The target was the addiction module toxin RelE from Alphaproteobacteria: MRVIWAPAALRDIDLIYTYVMAFNPDAAVHLAERLLVTGESLGELPERGRPISGDRRELLIVWPYIIRYRIDGDEVRIMRVRHGRRMPLP

The starting nanobody, numbered sequentially along its chain, was: QLQLVESGGGLVQAGGSLRLSCTASGSAYPMGWFRQGPGKEREFVAYIDWDEGYTYYADSVKGRFTISRDNAKNTLYLQMNSLKSEDTAVYYCAAKKKFYFSPLVWGKGTRVTVSS

All structures and effects were computed rather than measured, with each effect drawn from a comparison of predicted interfaces.

## Candidate 1

The binder mutations Y47F, just before CDR2, and F99I, in CDR3, were favored by the calculation. Without its hydroxyl, the ring at 47 kept target L15 and T18 and added Y19, perhaps suiting this largely nonpolar helix face. Position 99 still only grazed target D14. Although binder D51 lost its salt bridge to target R11, this became the current lead.

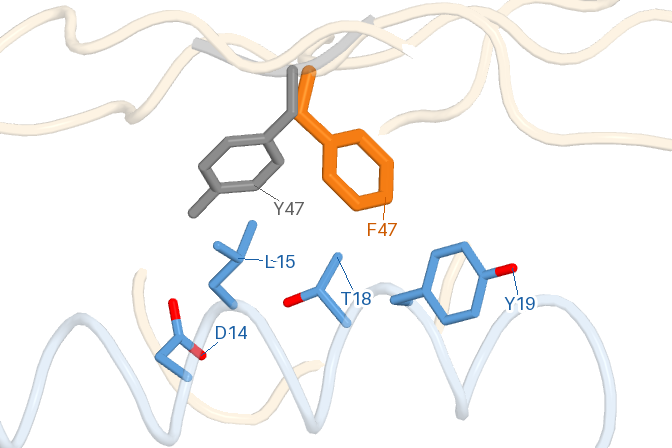
Y47F beside target D14, L15, T18 and Y19, with the old side chain gray, the new one orange and target residues blue. Throughout, dashed lines are the polar contacts of just the one model drawn; a bond that most other predictions lack is treated as absent in the text.

## Candidate 2

F47Y, with Y100V and S102G in CDR3, was predicted to destabilize the complex greatly. In the current lead, binder Y100 lay against target D14, and binder S102 brushed target Y17 and M21. The candidate could not be placed reliably, leaving no new contacts to explain the loss.

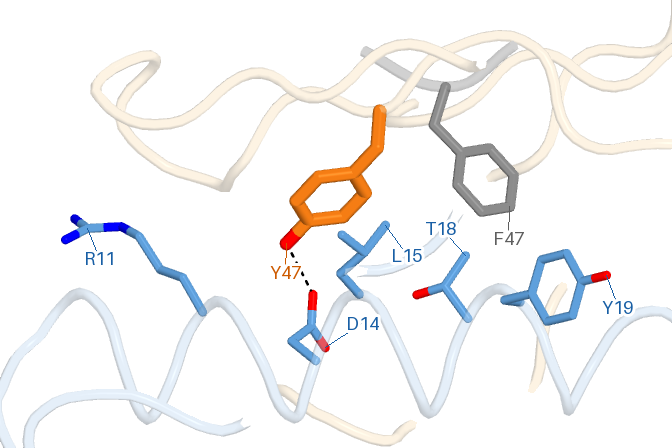
F47Y near target L15, T18 and Y19.

## Candidate 3

For P30S in CDR1, combined with F47Y and Y100V, predicted affinity was higher. Proline had made no stable contact, whereas binder S30 and Y47 both hydrogen-bonded to target D14, and V100 gave up the tyrosine's contact there. Binder Y54 also gained a hydrogen bond to target D12.

Hydroxyls are good partners for a carboxylate, which may explain the gain. The contrast with candidate 2 could reflect adding S30, keeping S102 or both. All three mutations entered the current lead.

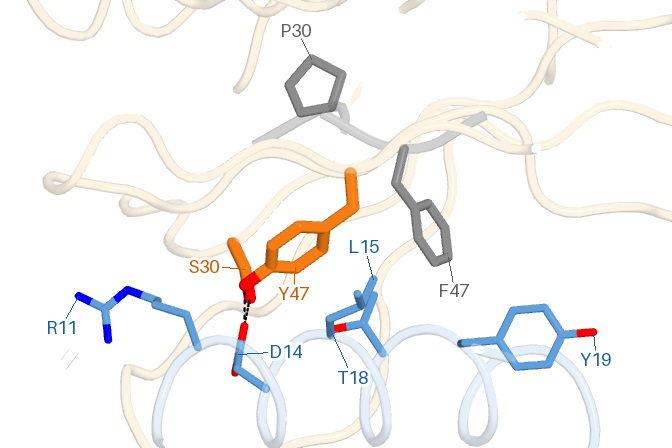
F47Y and P30S around target D14, L15 and T18.

## Candidate 4

The CDR2 mutations D49S and W50M were expected to hurt. Binder D49 had formed a salt bridge with target R11, and binder W50 had rested against the same arginine. Serine only skimmed it, and methionine made no lasting contact. Losing the charge pair was a plausible cause, though neither mutation was tested alone.

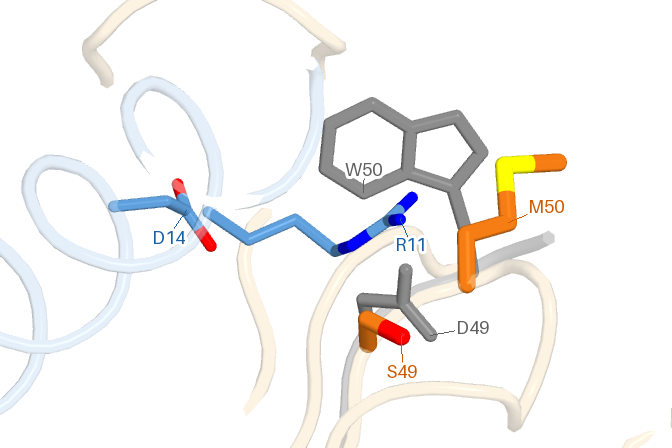
D49S and W50M near target R11 and D14.

## Candidate 5

S102G and L104A, both in CDR3, were strongly disfavored. Glycine preserved the backbone hydrogen bond to target Y17, but alanine scarcely reached target M21, where leucine had covered both M21 and A22. A lone methyl group probably left this hydrophobic patch poorly covered.

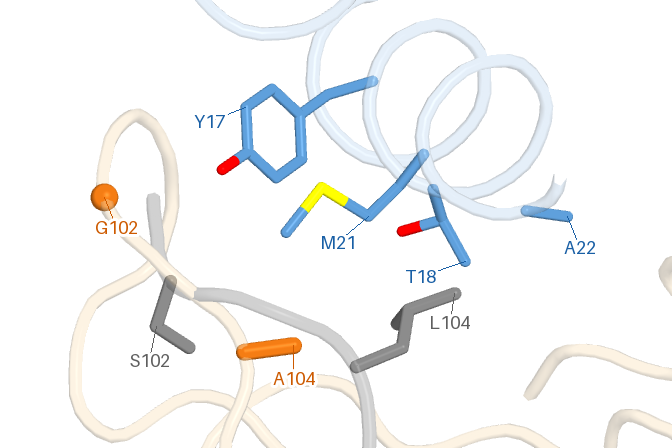
L104A and S102G beside target Y17, M21 and A22.

## Candidate 6

The predicted effect of K96N and L104T in CDR3 was strongly negative. Binder K96 had formed a salt bridge with target D14 and leaned on target Y17. No dependable arrangement emerged, but asparagine lacks the charge for that bridge, and threonine offers less nonpolar surface than leucine for target M21 and A22.

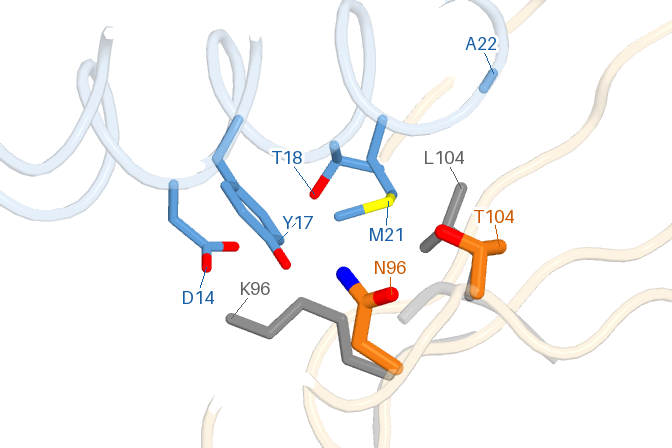
K96N and L104T overlaid on the current lead's pose, near target D14, Y17, M21 and A22.

## Candidate 7

With Y54N in CDR2 and L104V, predicted affinity was much lower. Binder Y54 had lain across target R11, D12 and L15, hydrogen-bonding to D12. Both replacements were shorter and may have fallen short of their partners, although the modelled complex was too uncertain to show this.

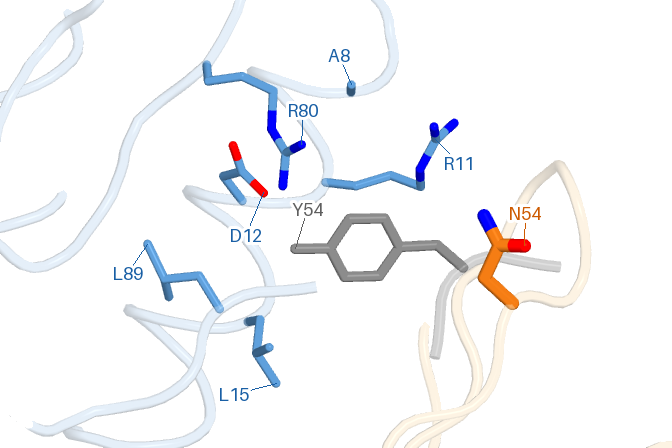
Y54N among target A8, R11, D12 and L15.

## Candidate 8

D49Y and the CDR3 mutation F101W were expected to hurt badly. Tyrosine traded the salt bridge with target R11 for hydrogen bonds to target D14 and the L15 backbone. Tryptophan kept target A32 and L36 but left I13 and reached V29 and E33. The binder shifted, and its S30 and Y47 lost their hydrogen bonds to target D14, suggesting that the added bulk disturbed the wider fit.

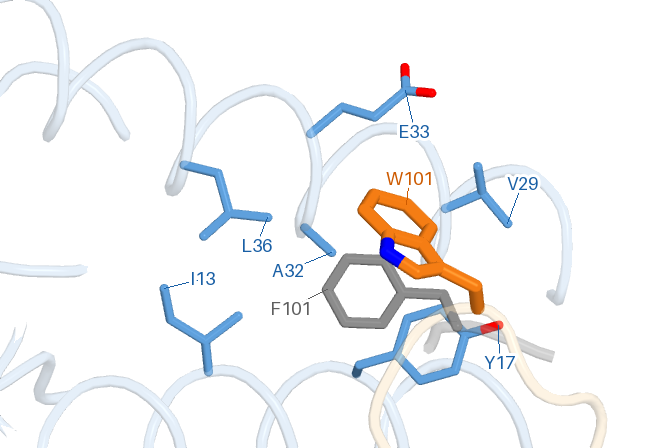
F101W among target I13, Y17, V29, A32, E33 and L36.

## Candidate 9

Y47M and Y56W, flanking CDR2, were heavily disfavored by the calculation. Both tyrosines had touched target L15, with binder Y56 also reaching target L89. Methionine could not supply the hydroxyl that bonded to target D14, and tryptophan may have crowded its site, but there was no trustworthy structure to check.

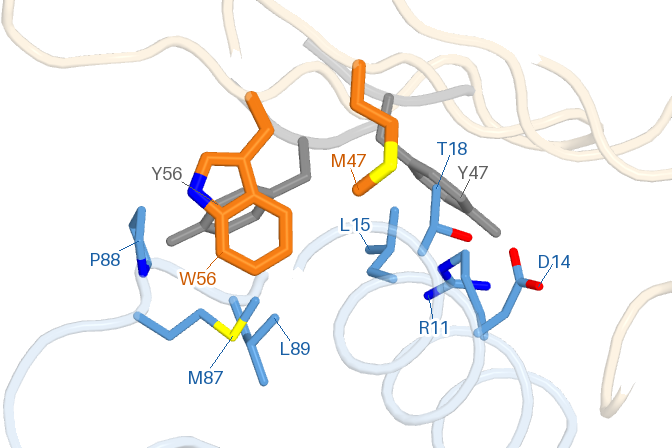
Y47M and Y56W near target D14, L15, T18, P88 and L89.

## Candidate 10

S30V with L104I was predicted to destabilize the complex severely, and the binder's position was left unresolved. Valine removed the hydroxyl that had bonded to target D14. Isoleucine, branching closer to the backbone than leucine, may also have fitted target M21 and A22 less well.

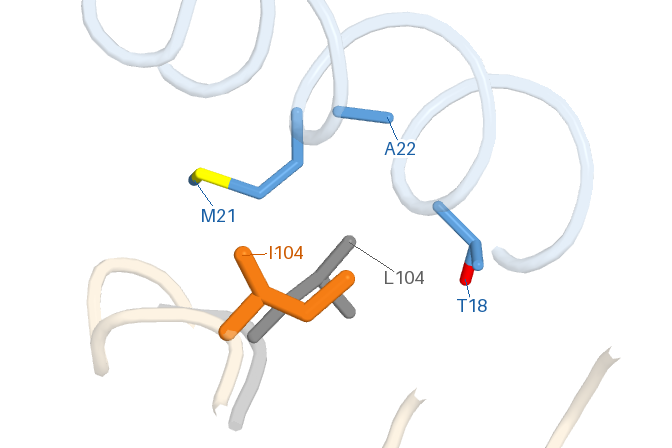
L104I superimposed on the current lead's pose, beside target T18, M21 and A22.

## Candidate 11

For S30A, S102G and P103E together, the predicted effect was sharply negative. Alanine could not replace serine's hydrogen bond to target D14. Binder P103 had only brushed target Y17 and M21, but removing a proline while adding a glycine may have loosened CDR3. With no reliable placement, the cause stayed open.

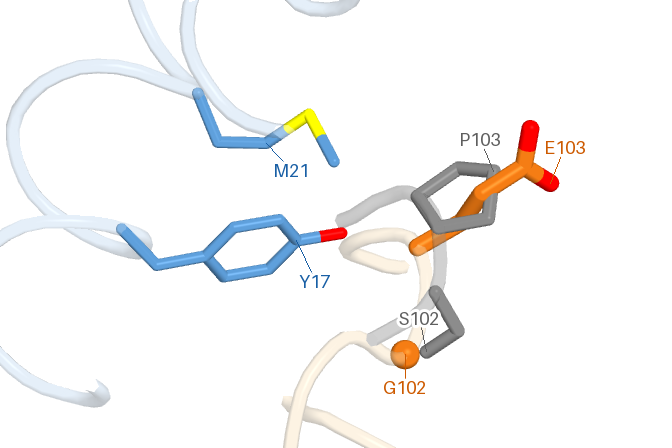
S102G and P103E near target Y17 and M21.

## Candidate 12

Pairing S102G with L104P gave far lower predicted affinity and no credible binding geometry. In the current lead, this stretch had bonded through its backbone to target Y17 and covered target M21 and A22. Proline may have distorted that backbone while sacrificing leucine's reach.

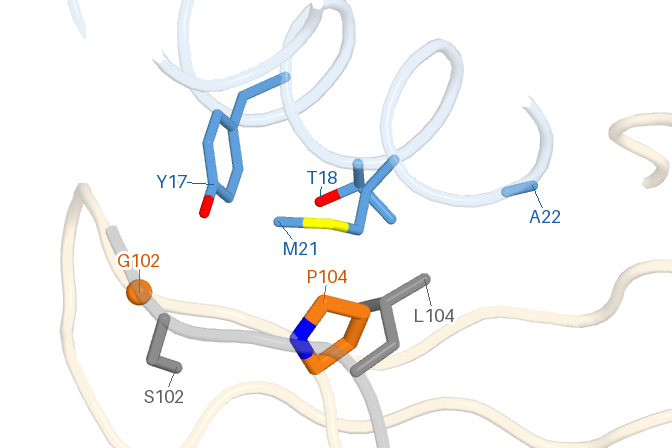
L104P and S102G beside target Y17, M21 and A22.

## Candidate 13

W50E and I99F were predicted to stabilize the complex. The restored phenylalanine settled against target L10 and D14, where isoleucine had only grazed D14. Glutamate gave up tryptophan's contact with target R11 and formed no persistent salt bridge. Elsewhere, binder Y29 gained contact with target D14, while binder F101 lost target I13 and Y17.

Better packing at 99 was a plausible contributor, though its effect was not isolated. Both mutations were carried into the current lead.

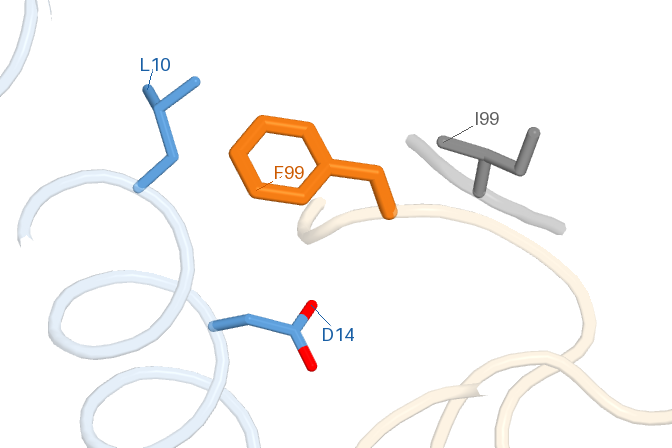
I99F beside target L10 and D14.

## Candidate 14

S30V, V100I and F101L were strongly disfavored. In the current lead, binder V100 now nestled against target I13, D14 and Y17, with a backbone hydrogen bond to D14, while binder F101 covered target V29, A32, E33 and L36. Reshaping these side chains and removing the S30 hydroxyl could each have mattered, but the prediction gave no clear pose.

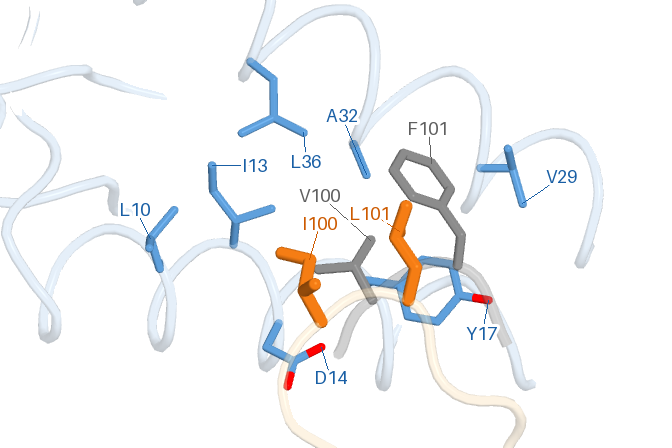
V100I and F101L near target I13, D14, Y17, A32 and L36.

## Candidate 15

With F101Y and L104D, predicted affinity fell steeply. The new contacts could not be established, but both mutations brought polar groups to largely nonpolar sites. Burying aspartate's charge where leucine had met target M21 and A22 would probably be costly, as might burying a hydroxyl near target V29 and L36.

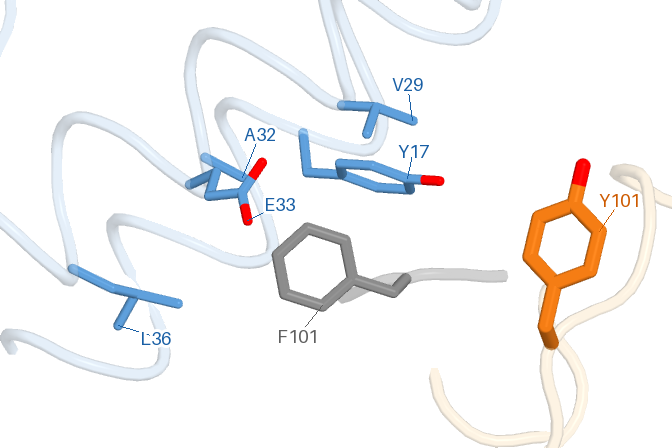
F101Y overlaid on the current lead's pose, near target V29, A32, E33 and L36.

## Candidate 16

Y47N and L104I were expected to hurt considerably. Asparagine kept only target L15, losing the hydrogen bond to D14 and the contact with T18. Isoleucine retained target M21 and A22 and added T18. These contacts pointed toward the lost tyrosine, although they did not rule out a cost from L104I.

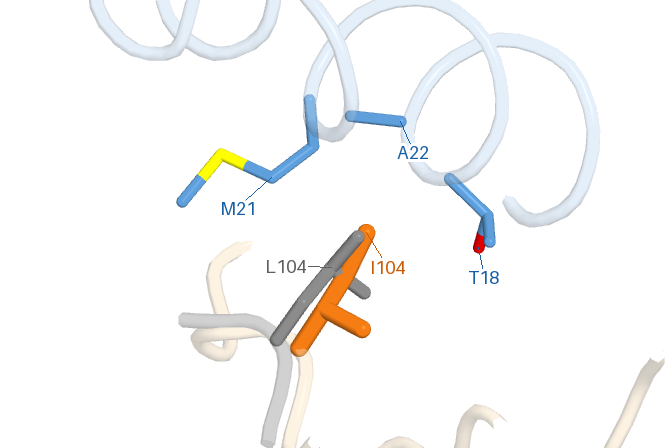
L104I beside target T18, M21 and A22.

## Candidate 17

F99R with S102G had a negative predicted effect. Arginine lost phenylalanine's packing against target L10 and D14 and found no stable partner, despite the nearby acid. Glycine kept the backbone hydrogen bond to target Y17, making position 99 the likelier source of the loss.

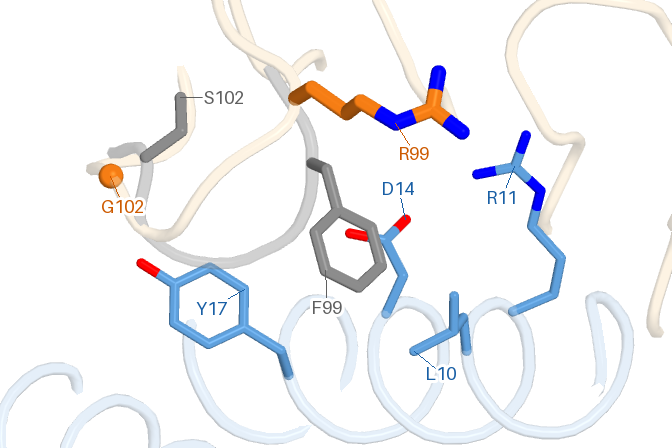
S102G and F99R near target L10, D14 and Y17.

## Candidate 18

F99L with S102G left predicted affinity essentially unchanged, and the current lead was kept. Leucine preserved the contacts with target L10 and D14, and glycine again bonded to target Y17. This candidate differed from the previous one only at 99, so the calculation preferred leucine to arginine there, probably for its nonpolar packing.

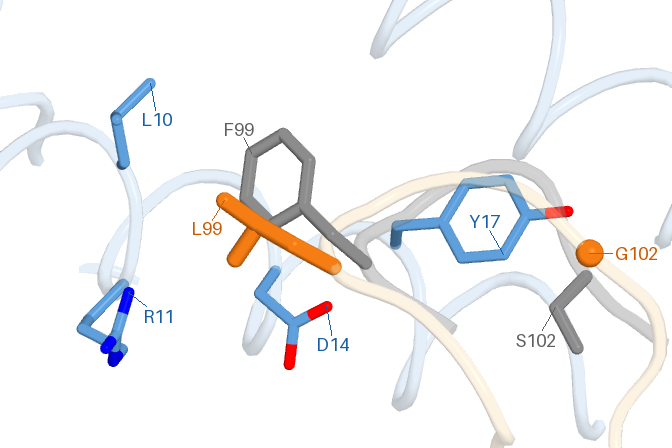
F99L and S102G near target L10, D14 and Y17.

## What the predictions favored

The best design was candidate 13, with far higher predicted affinity than the start. Positions 47 and 99 had returned to their starting residues, leaving P30S, W50E and Y100V as the net mutations.

Its sequence was: QLQLVESGGGLVQAGGSLRLSCTASGSAYSMGWFRQGPGKEREFVAYIDEDEGYTYYADSVKGRFTISRDNAKNTLYLQMNSLKSEDTAVYYCAAKKKFVFSPLVWGKGTRVTVSS

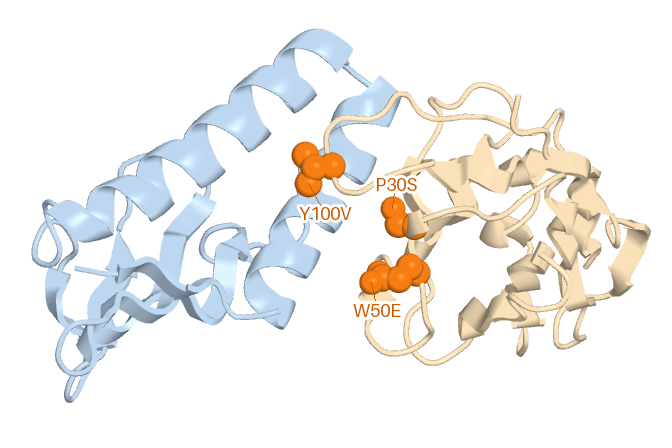
The final complex, with the target pale blue, the binder pale orange and side chains that differ from the start as orange spheres.

The predictions favored surrounding target D14 with complementary binder groups: a small hydroxyl at S30, an aromatic hydroxyl at Y47 and a positive charge at K96. On the same helix, target R11 paired with the acid of binder D49, and target D12 hydrogen-bonded with binder Y54.

Around this polar center, they favored well-fitted hydrophobic side chains. Phenylalanine or leucine at binder 99 met target L10, valine at 100 met target I13 and Y17, phenylalanine at 101 met target V29, A32 and L36, and leucine at 104 covered target M21 and A22. Binder position 102 bonded through its backbone and tolerated glycine alongside F99L.

The changes to avoid, by these predictions, were removing the polar partners of target R11, D12 and D14, placing arginine at binder 99, and replacing binder F101 or L104, even with similar residues. Because mutations always came in combinations, most of these single-position preferences remained inferences.